Side-chain swaps in a nanobody against an FHIPEP family type III secretion protein

Target, from Enterobacter cloacae: MIGLDLSLEQLLIQATQSGSAIEPGIAENLMKQTEKALQHQEGLGAPPVLLVNPALRLMLSRYLRRIFPQLAVLSSQEINTQRNVRMTYLIGGKG

Starting binder, numbered sequentially rather than by an antibody scheme: QVQLQESGGGLVAAGGSLRLSCAASGNIDRIVAMGWYRQAPGKERELVASIYIGGLTYYADSVKGRFTISRDNAKNTVYLAMASLKPEDTAVYYCAADEPRRPLRFADEDLFPTYWGQGTQVTVSS

In silico complex, binder last:
């Protein structure tokens, strides 16, 4: 699965809760890294699933799936907790 | 501020091929994705294919292996190559272009691309 870097996730949560705009550079980088994540998952034969905090699930699904329709956005509430989940790419992580 | 001009539609026999073009003009610097939607009579408009500015593509299951989307960045033009056409592909095909929305607050109904062409008819005869 694809994950979000913790500091990026917290920044997005804060912006969502306050109703603030996200800086254009952060939004642009989010899209660029999402493309890279999807290409990475395809190269591994891994599913194009982004796992996020529940607070971001709907917003990120709406925002990213308009550009990347193959992407699924799920939260921990939507995965089977008995399954072995492996993170194979981290958006906003060190590269 | 962005204009999309489709061309290449028409009447074609089943099994035939067509190539749609969509030229973008105007204030295009913020466009990050372009794509094709289609709407058959009595049906909802559906996404057919899209291409992200970085090159990543998407296809609906109904057209995979038959349709190919591509982009010529120098001409700001997106193409949809349609092969092995079926009568079920008959629809008005719309070019669409999308730009990033500044606030990451979206209502559920804010799911449509920002810019649309006027549409081009594709008719596949049996």
């Amino acid at each position: 699965m694809i994950g979000l870097d913790l500091s990026l996730e917290q920044l997005l949560i804060q912006a969502t809760q306050s109703g603030s705009a996200i800086e254009p550079g952060i939004a642009e980088n989010l899209m660029k890294q999402t493309e890279k994540a999807l290409q990475h998952q395809e190269g591994l034969g891994a599913p194009p699933v982004l796992l996020v905090n529940p607070a971001l699930r709907l917003m990120l699904s709406r925002y990213l799936r308009r550009i990347f329709p193959q992407l699924a956005v799920l939260s921990s509430q939507e995965i089977n907790t008995q399954r072995n989940v492996r993170m194979t790419y981290l958006i906003g992580g060190k590269g | 501020q962005v204009q999309l001009q489709e061309s290449g539609g028409g009447l074609v026999a089943a099994g035939g091929s067509l190539r749609l073009s969509c030229a973008a003009s105007g204030n295009i610097d913020r466009i990050v994705a372009m794509g094709w939607y289609r709407q058959a009579p009595g049906k909802e408009r559906e996404l057919v294919a899209s291409i992200y500015i970085g090159g990543l593509t998407y296809y609906a299951d109904s057209v995979k292996g038959r349709f190919t989307i591509s982009r010529d960045n120098a001409k700001n033009t997106v193409y949809l190559a349609m092969a092995s056409l079926k009568p079920e592909d008959t629809a008005v095909y719309y070019c669409a272009a999308d730009e990033p929305r500044r606030p990451l607050r979206f209502a559920d109904e804010d799911l449509f691309p920002t810019y649309w062409g006027q549409g081009t008819q594709v008719t596949v005869s049996s």

All structures and binding outcomes here are computer predictions, not measurements.

1. Does swapping D to E at position 98 and R to L at position 102, both in CDR3, strengthen, weaken or preserve binding? Prediction: It strengthens it, and both swaps enter the running best. E98 keeps the salt bridge to target R66. R102 rested on target P24, whereas L102 lies among target I22, A27, L30, M59 and Y63. That largely hydrophobic patch plausibly suits leucine, though neither swap is tested alone.

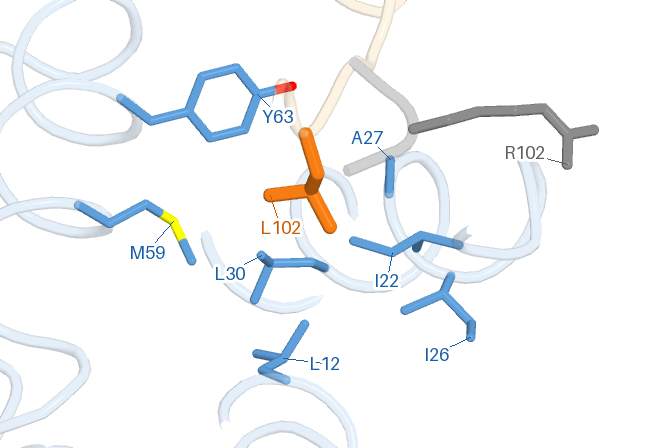
R to L at position 102 near target I22, L30 and Y63, the old binder laid onto the new pose, with the old side chain gray, the new orange and target residues blue. Here and below, any dashes link polar atoms that lie close in one sampled model; some don't hold up in repeat predictions, and the text doesn't count them.

2. Do L to I at position 56 in CDR2 and E to P at position 109 in CDR3 affect binding at all? Prediction: Yes, they weaken it greatly, and neither is kept. L56 touched target E35, L38, Q39 and F68, while E109 had no stable partner. The model cannot place this design reliably, so contacts do not explain the loss.

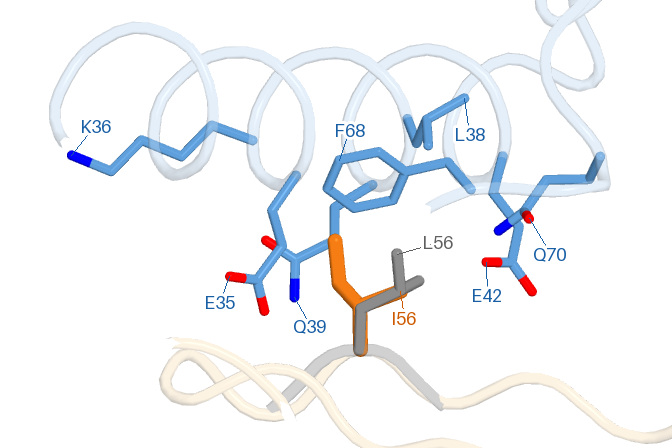
L to I at position 56, laid onto the earlier pose, near target E35, L38 and F68.

3. Are Y to L at position 52 in CDR2 and L to N at position 102 favourable for binding? Prediction: No, unfavourable, so the running best stands. L52 still meets target E35, I67 and F68 but loses tyrosine's hydrogen bond to the I67 backbone. Polar N102 only grazes target A21, I22 and Y63, giving up leucine's hydrophobic packing. Either loss could matter.

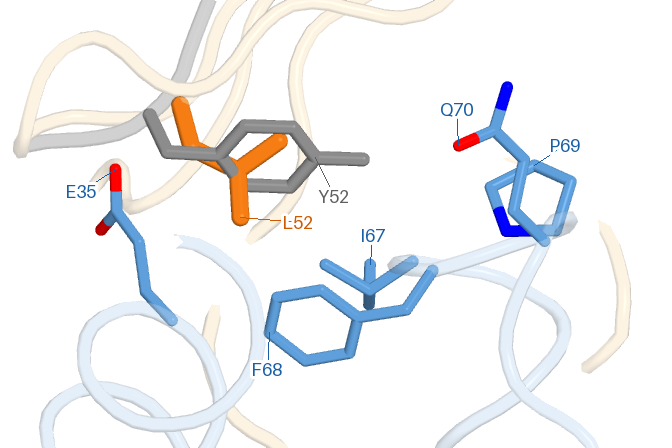
Y to L at position 52, with target E35, I67 and F68.

4. Do Y to W at position 52 and F to E at position 112 in CDR3 make the binder less effective? Prediction: Yes, far less effective, and both are dropped. No dependable pose emerges. Tryptophan is bulkier than Y52 and lacks its hydroxyl. F112 hydrogen-bonded to target R66 through its backbone, which glutamate could also do, so the loss of its ring or the added charge may matter more.

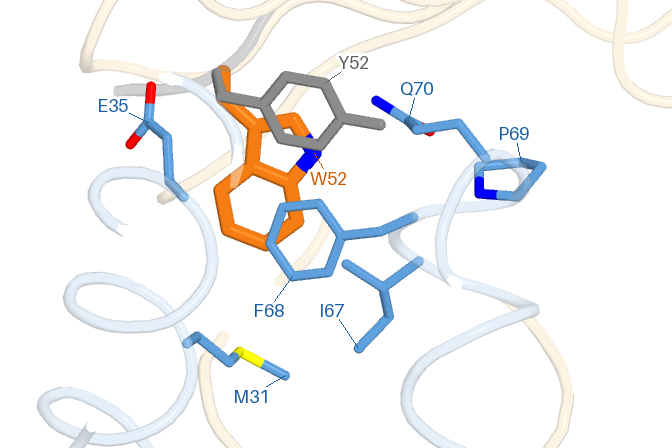
Y to W at position 52, with target M31, E35, I67 and F68.

5. Does the binder bind better with Y to W at position 52 and I to P at position 53, both in CDR2? Prediction: No, much worse, and the running best is unchanged. I53 lay against target K32, but this design has no trustworthy placement. Proline may distort the loop. Tryptophan at 52 now features in two large losses, which casts suspicion on it without isolating it.

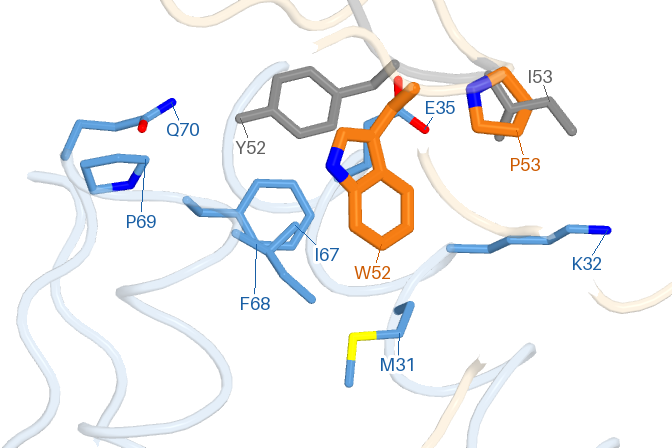
Y to W at position 52 and I to P at position 53, with target K32, E35 and I67.

6. Does swapping L to M at position 102 and L to F at position 111, both in CDR3, strengthen, weaken or preserve binding? Prediction: It weakens it sharply, and neither swap carries forward. L102 occupied the hydrophobic patch by target I22, while L111 only brushed target R62 and R66. Both replacements stay hydrophobic, so shape may be the difficulty, but there is no reliable pose to check.

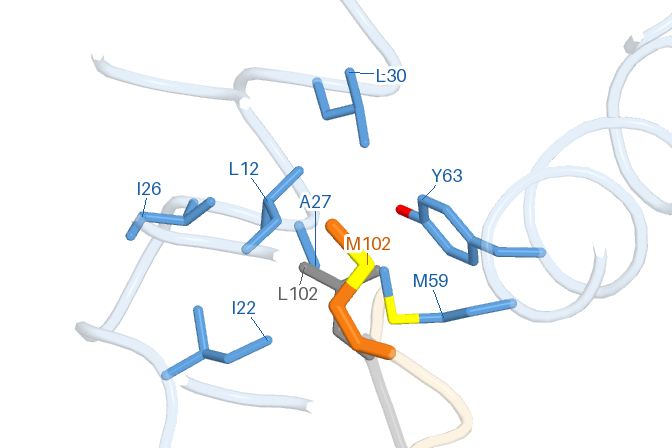
L to M at position 102, with target I22, L30, M59 and Y63.

7. Do R to Y at position 101 and P to L at position 113, both in CDR3, affect binding at all? Prediction: Yes, they strengthen it greatly, making a new running best. R101 contacted target Y63 but put a positive charge near target R66, which P113 grazed. Neither new residue holds a steady contact. Instead the binder shifts: V32 and A33 in CDR1 gain target I67 and Y52 gains target M31, while Y52 and G54 lose hydrogen bonds. Relieved repulsion or a loop freed from proline might allow this new fit.

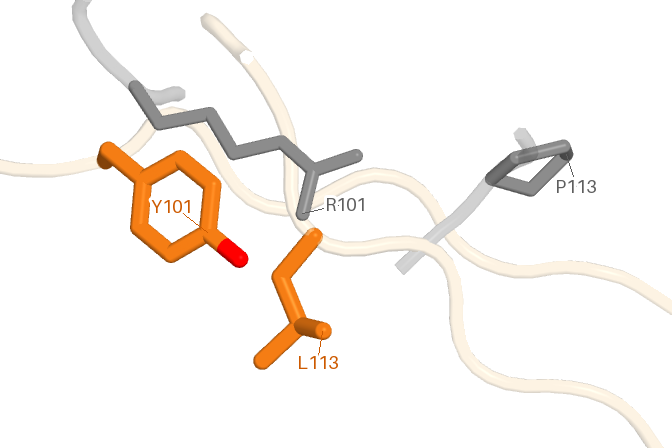
R to Y at position 101 and P to L at position 113, the old binder laid onto the new pose, with no target residue close enough to draw.

8. Are L to I at position 56 and L to R at position 102 favourable for binding? Prediction: Yes, favourable, and both join the running best. I56 retains leucine's packing on target E35, L38 and F68 and its backbone bond to E35. L102 had lost its hold in the shifted pose, whereas the restored arginine reaches target P24. Binder Y52 and T57 also gain hydrogen bonds to target K32 and Q70. The best residue at 102 apparently depends on the pose.

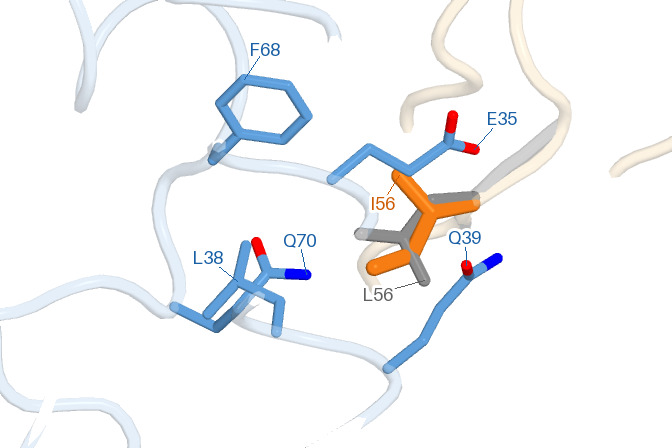
L to I at position 56, with target E35, L38 and F68.

9. Do Y to R at position 101 and E to P at position 109 make the binder less effective? Prediction: No, about equally effective, so the running best stays. Neither residue at 101 has a lasting contact, suggesting that tyrosine is not essential. P109 keeps the backbone hydrogen bond to target R62, which proline can accept through its carbonyl. Both swaps from design 2 have now been tolerated, so that loss may reflect their combination or the earlier background.

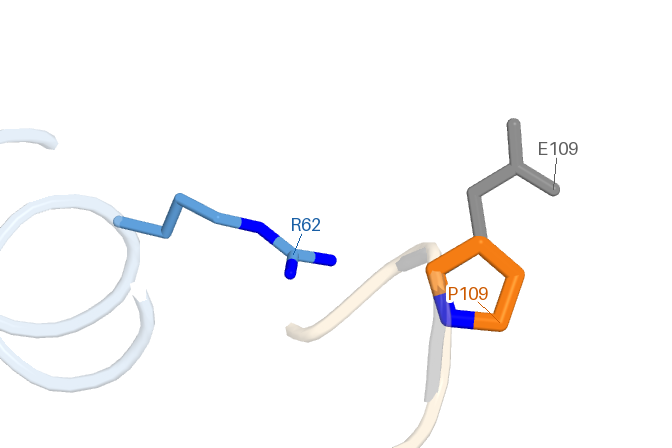
E to P at position 109, with target R62.

10. Does the binder bind better with Y to F at position 52 and F to S at position 112? Prediction: No, far worse, and both are discarded. The model finds no convincing pose. Phenylalanine lacks the hydroxyl available for Y52's bond to the target K32 backbone. Small, polar serine is unlikely to replace the F112 ring, which nestled against target M31, Y63, R66 and I67. Either could be responsible.

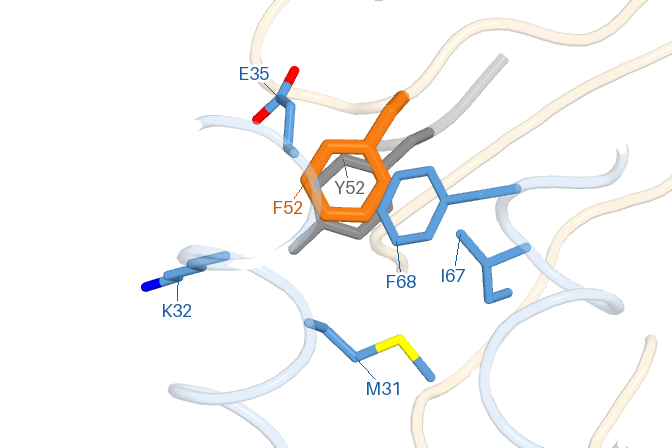
Y to F at position 52, with target M31, K32, E35 and I67.

11. Does swapping A to S at position 33 in CDR1 and E to P at position 109 strengthen, weaken or preserve binding? Prediction: It roughly preserves it, leaving the running best in place. Serine is nearly as small as alanine and still sits against target I67. P109 again keeps the backbone bond to target R62, so glutamate's charge seems dispensable here.

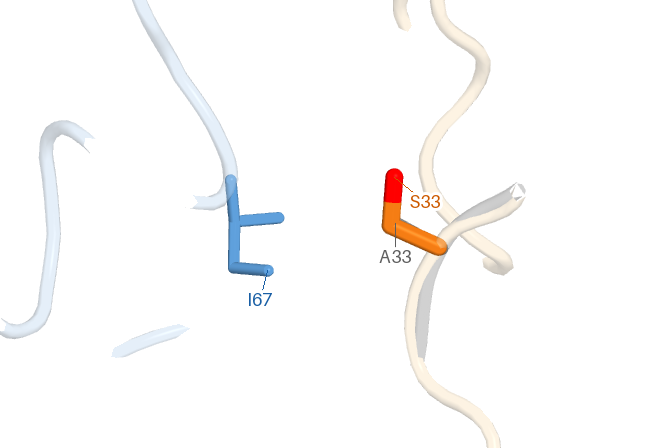
A to S at position 33, with target I67.

12. Do T to Y at position 57 in CDR2 and E to N at position 109 affect binding at all? Prediction: Yes, they weaken it severely, and neither is adopted. Y57 keeps the backbone bond to target Q70, while N109 bonds to target R62 through its side chain instead of its backbone. Binder Y52 and F106 lose their bonds to target K32 and R62, and R105 leaves target S20. Those two bonds also vanished in design 9 at no clear cost, so the contacts explain this drop poorly.

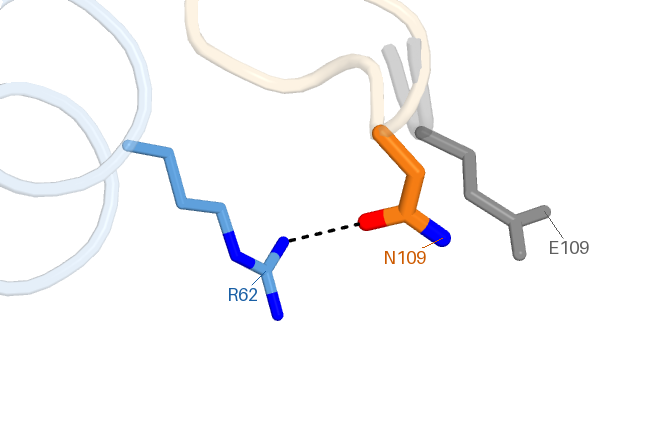
E to N at position 109, with target R62.

13. Are A to S at position 33 and L to K at position 113 favourable for binding? Prediction: Neutral, neither favourable nor harmful, and the running best holds. S33 stays on target I67, though binder Y52 loses its bond to target K32. Neither leucine nor lysine at 113 steadily touches the target. Any contribution of that position to design 7 may therefore come from removing proline rather than adding leucine.

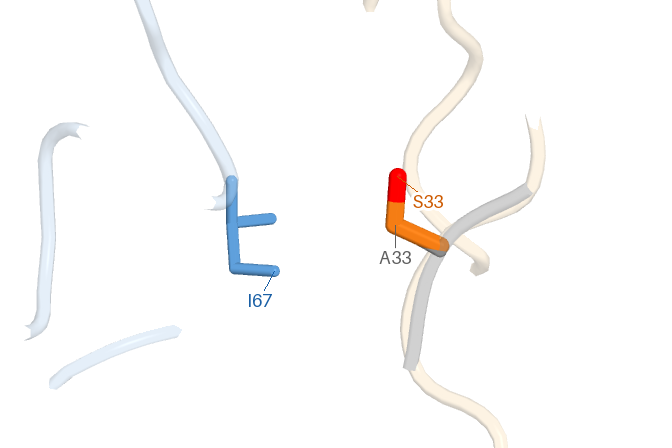
A to S at position 33, with target I67.

14. Do I to K at position 56 and R to Y at position 102 make the binder less effective? Prediction: Yes, much less effective, so both are set aside. No reliable complex is modelled. Although target E35 is nearby, lysine may be a poor match for target L38 and F68, where I56 packed. Tyrosine also replaces the arginine that lay on target P24, and the two effects cannot be separated.

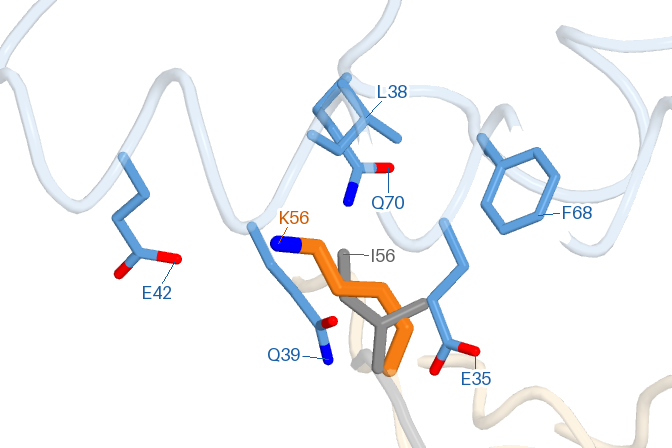
I to K at position 56, laid onto the earlier pose, near target E35, L38 and F68.

15. Does the binder bind better with G to R at position 54 in CDR2 and E to Y at position 109? Prediction: No, far worse, and the running best remains. G54 skimmed target E35, and E109 made a backbone bond to target R62. The new pose is too uncertain to read. Arginine may disrupt a turn that needs glycine's flexibility, or tyrosine may crowd CDR3.

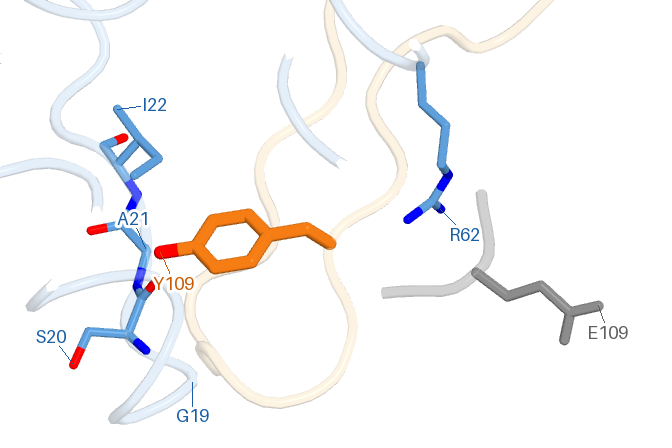
E to Y at position 109, laid onto the earlier pose, near target S20, I22 and R62.

16. Does swapping S to I at position 50 in CDR2 and P to A at position 103 in CDR3 strengthen, weaken or preserve binding? Prediction: It weakens it greatly, and neither is retained. S50 lightly touched target I67 and P69, and the larger I50 packs on P69. A103 loses proline's glancing contact with target A21. Despite new CDR2 contacts, binder V32 and A33 leave target I67 and Y52 leaves target M31. This undoes packing gained in design 7, a plausible cause of the loss.

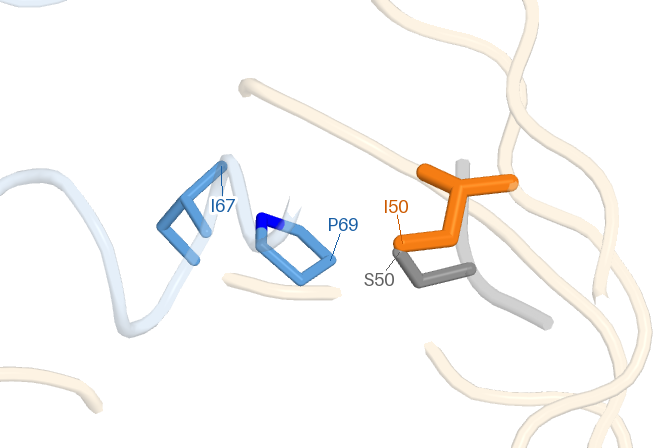
S to I at position 50, with target I67 and P69.

Design 8 is the overall best, predicted to bind far better than the start. It carries L to I at position 56, D to E at position 98, R to Y at position 101 and P to L at position 113, with arginine restored at 102.

Final binder: QVQLQESGGGLVAAGGSLRLSCAASGNIDRIVAMGWYRQAPGKERELVASIYIGGITYYADSVKGRFTISRDNAKNTVYLAMASLKPEDTAVYYCAAEEPYRPLRFADEDLFLTYWGQGTQVTVSS

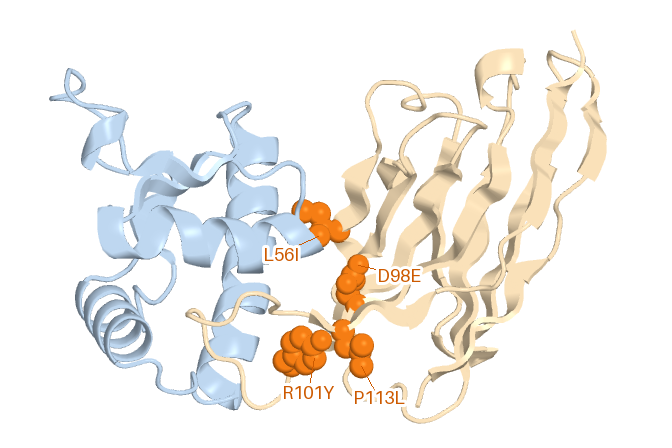
The whole final complex, with the target pale blue, the binder pale orange and side chains that differ from the start as orange spheres.

The predictions favor a binder that covers target M31, I67 and F68 with hydrophobic and aromatic side chains: V32, a small residue at 33, tyrosine at 52 and phenylalanine at 112. Beside these, isoleucine or leucine at 56 suits target L38 and F68, while the CDR2 backbone bonds to target E35 and Q70. Binder L47 and Y58 cover target P69.

In CDR3, the models favor an acidic residue at 98 facing target R66, and the F106 ring against target T16, I22, M59, L60 and Y63. Binder L104 and L111 add packing on target Y63, and backbone bonds hold target R62. Arginine suits 102 in the final pose. Positions 101 and 113 tolerate some variety, and 109 accepts proline in this background.

The predictions argue against replacing Y52, putting polar residues at 112 or lysine at 56, and adding bulk at 50, 54, 57 or 111. Each of these swaps came with a second one, so they are cautions rather than isolated causes.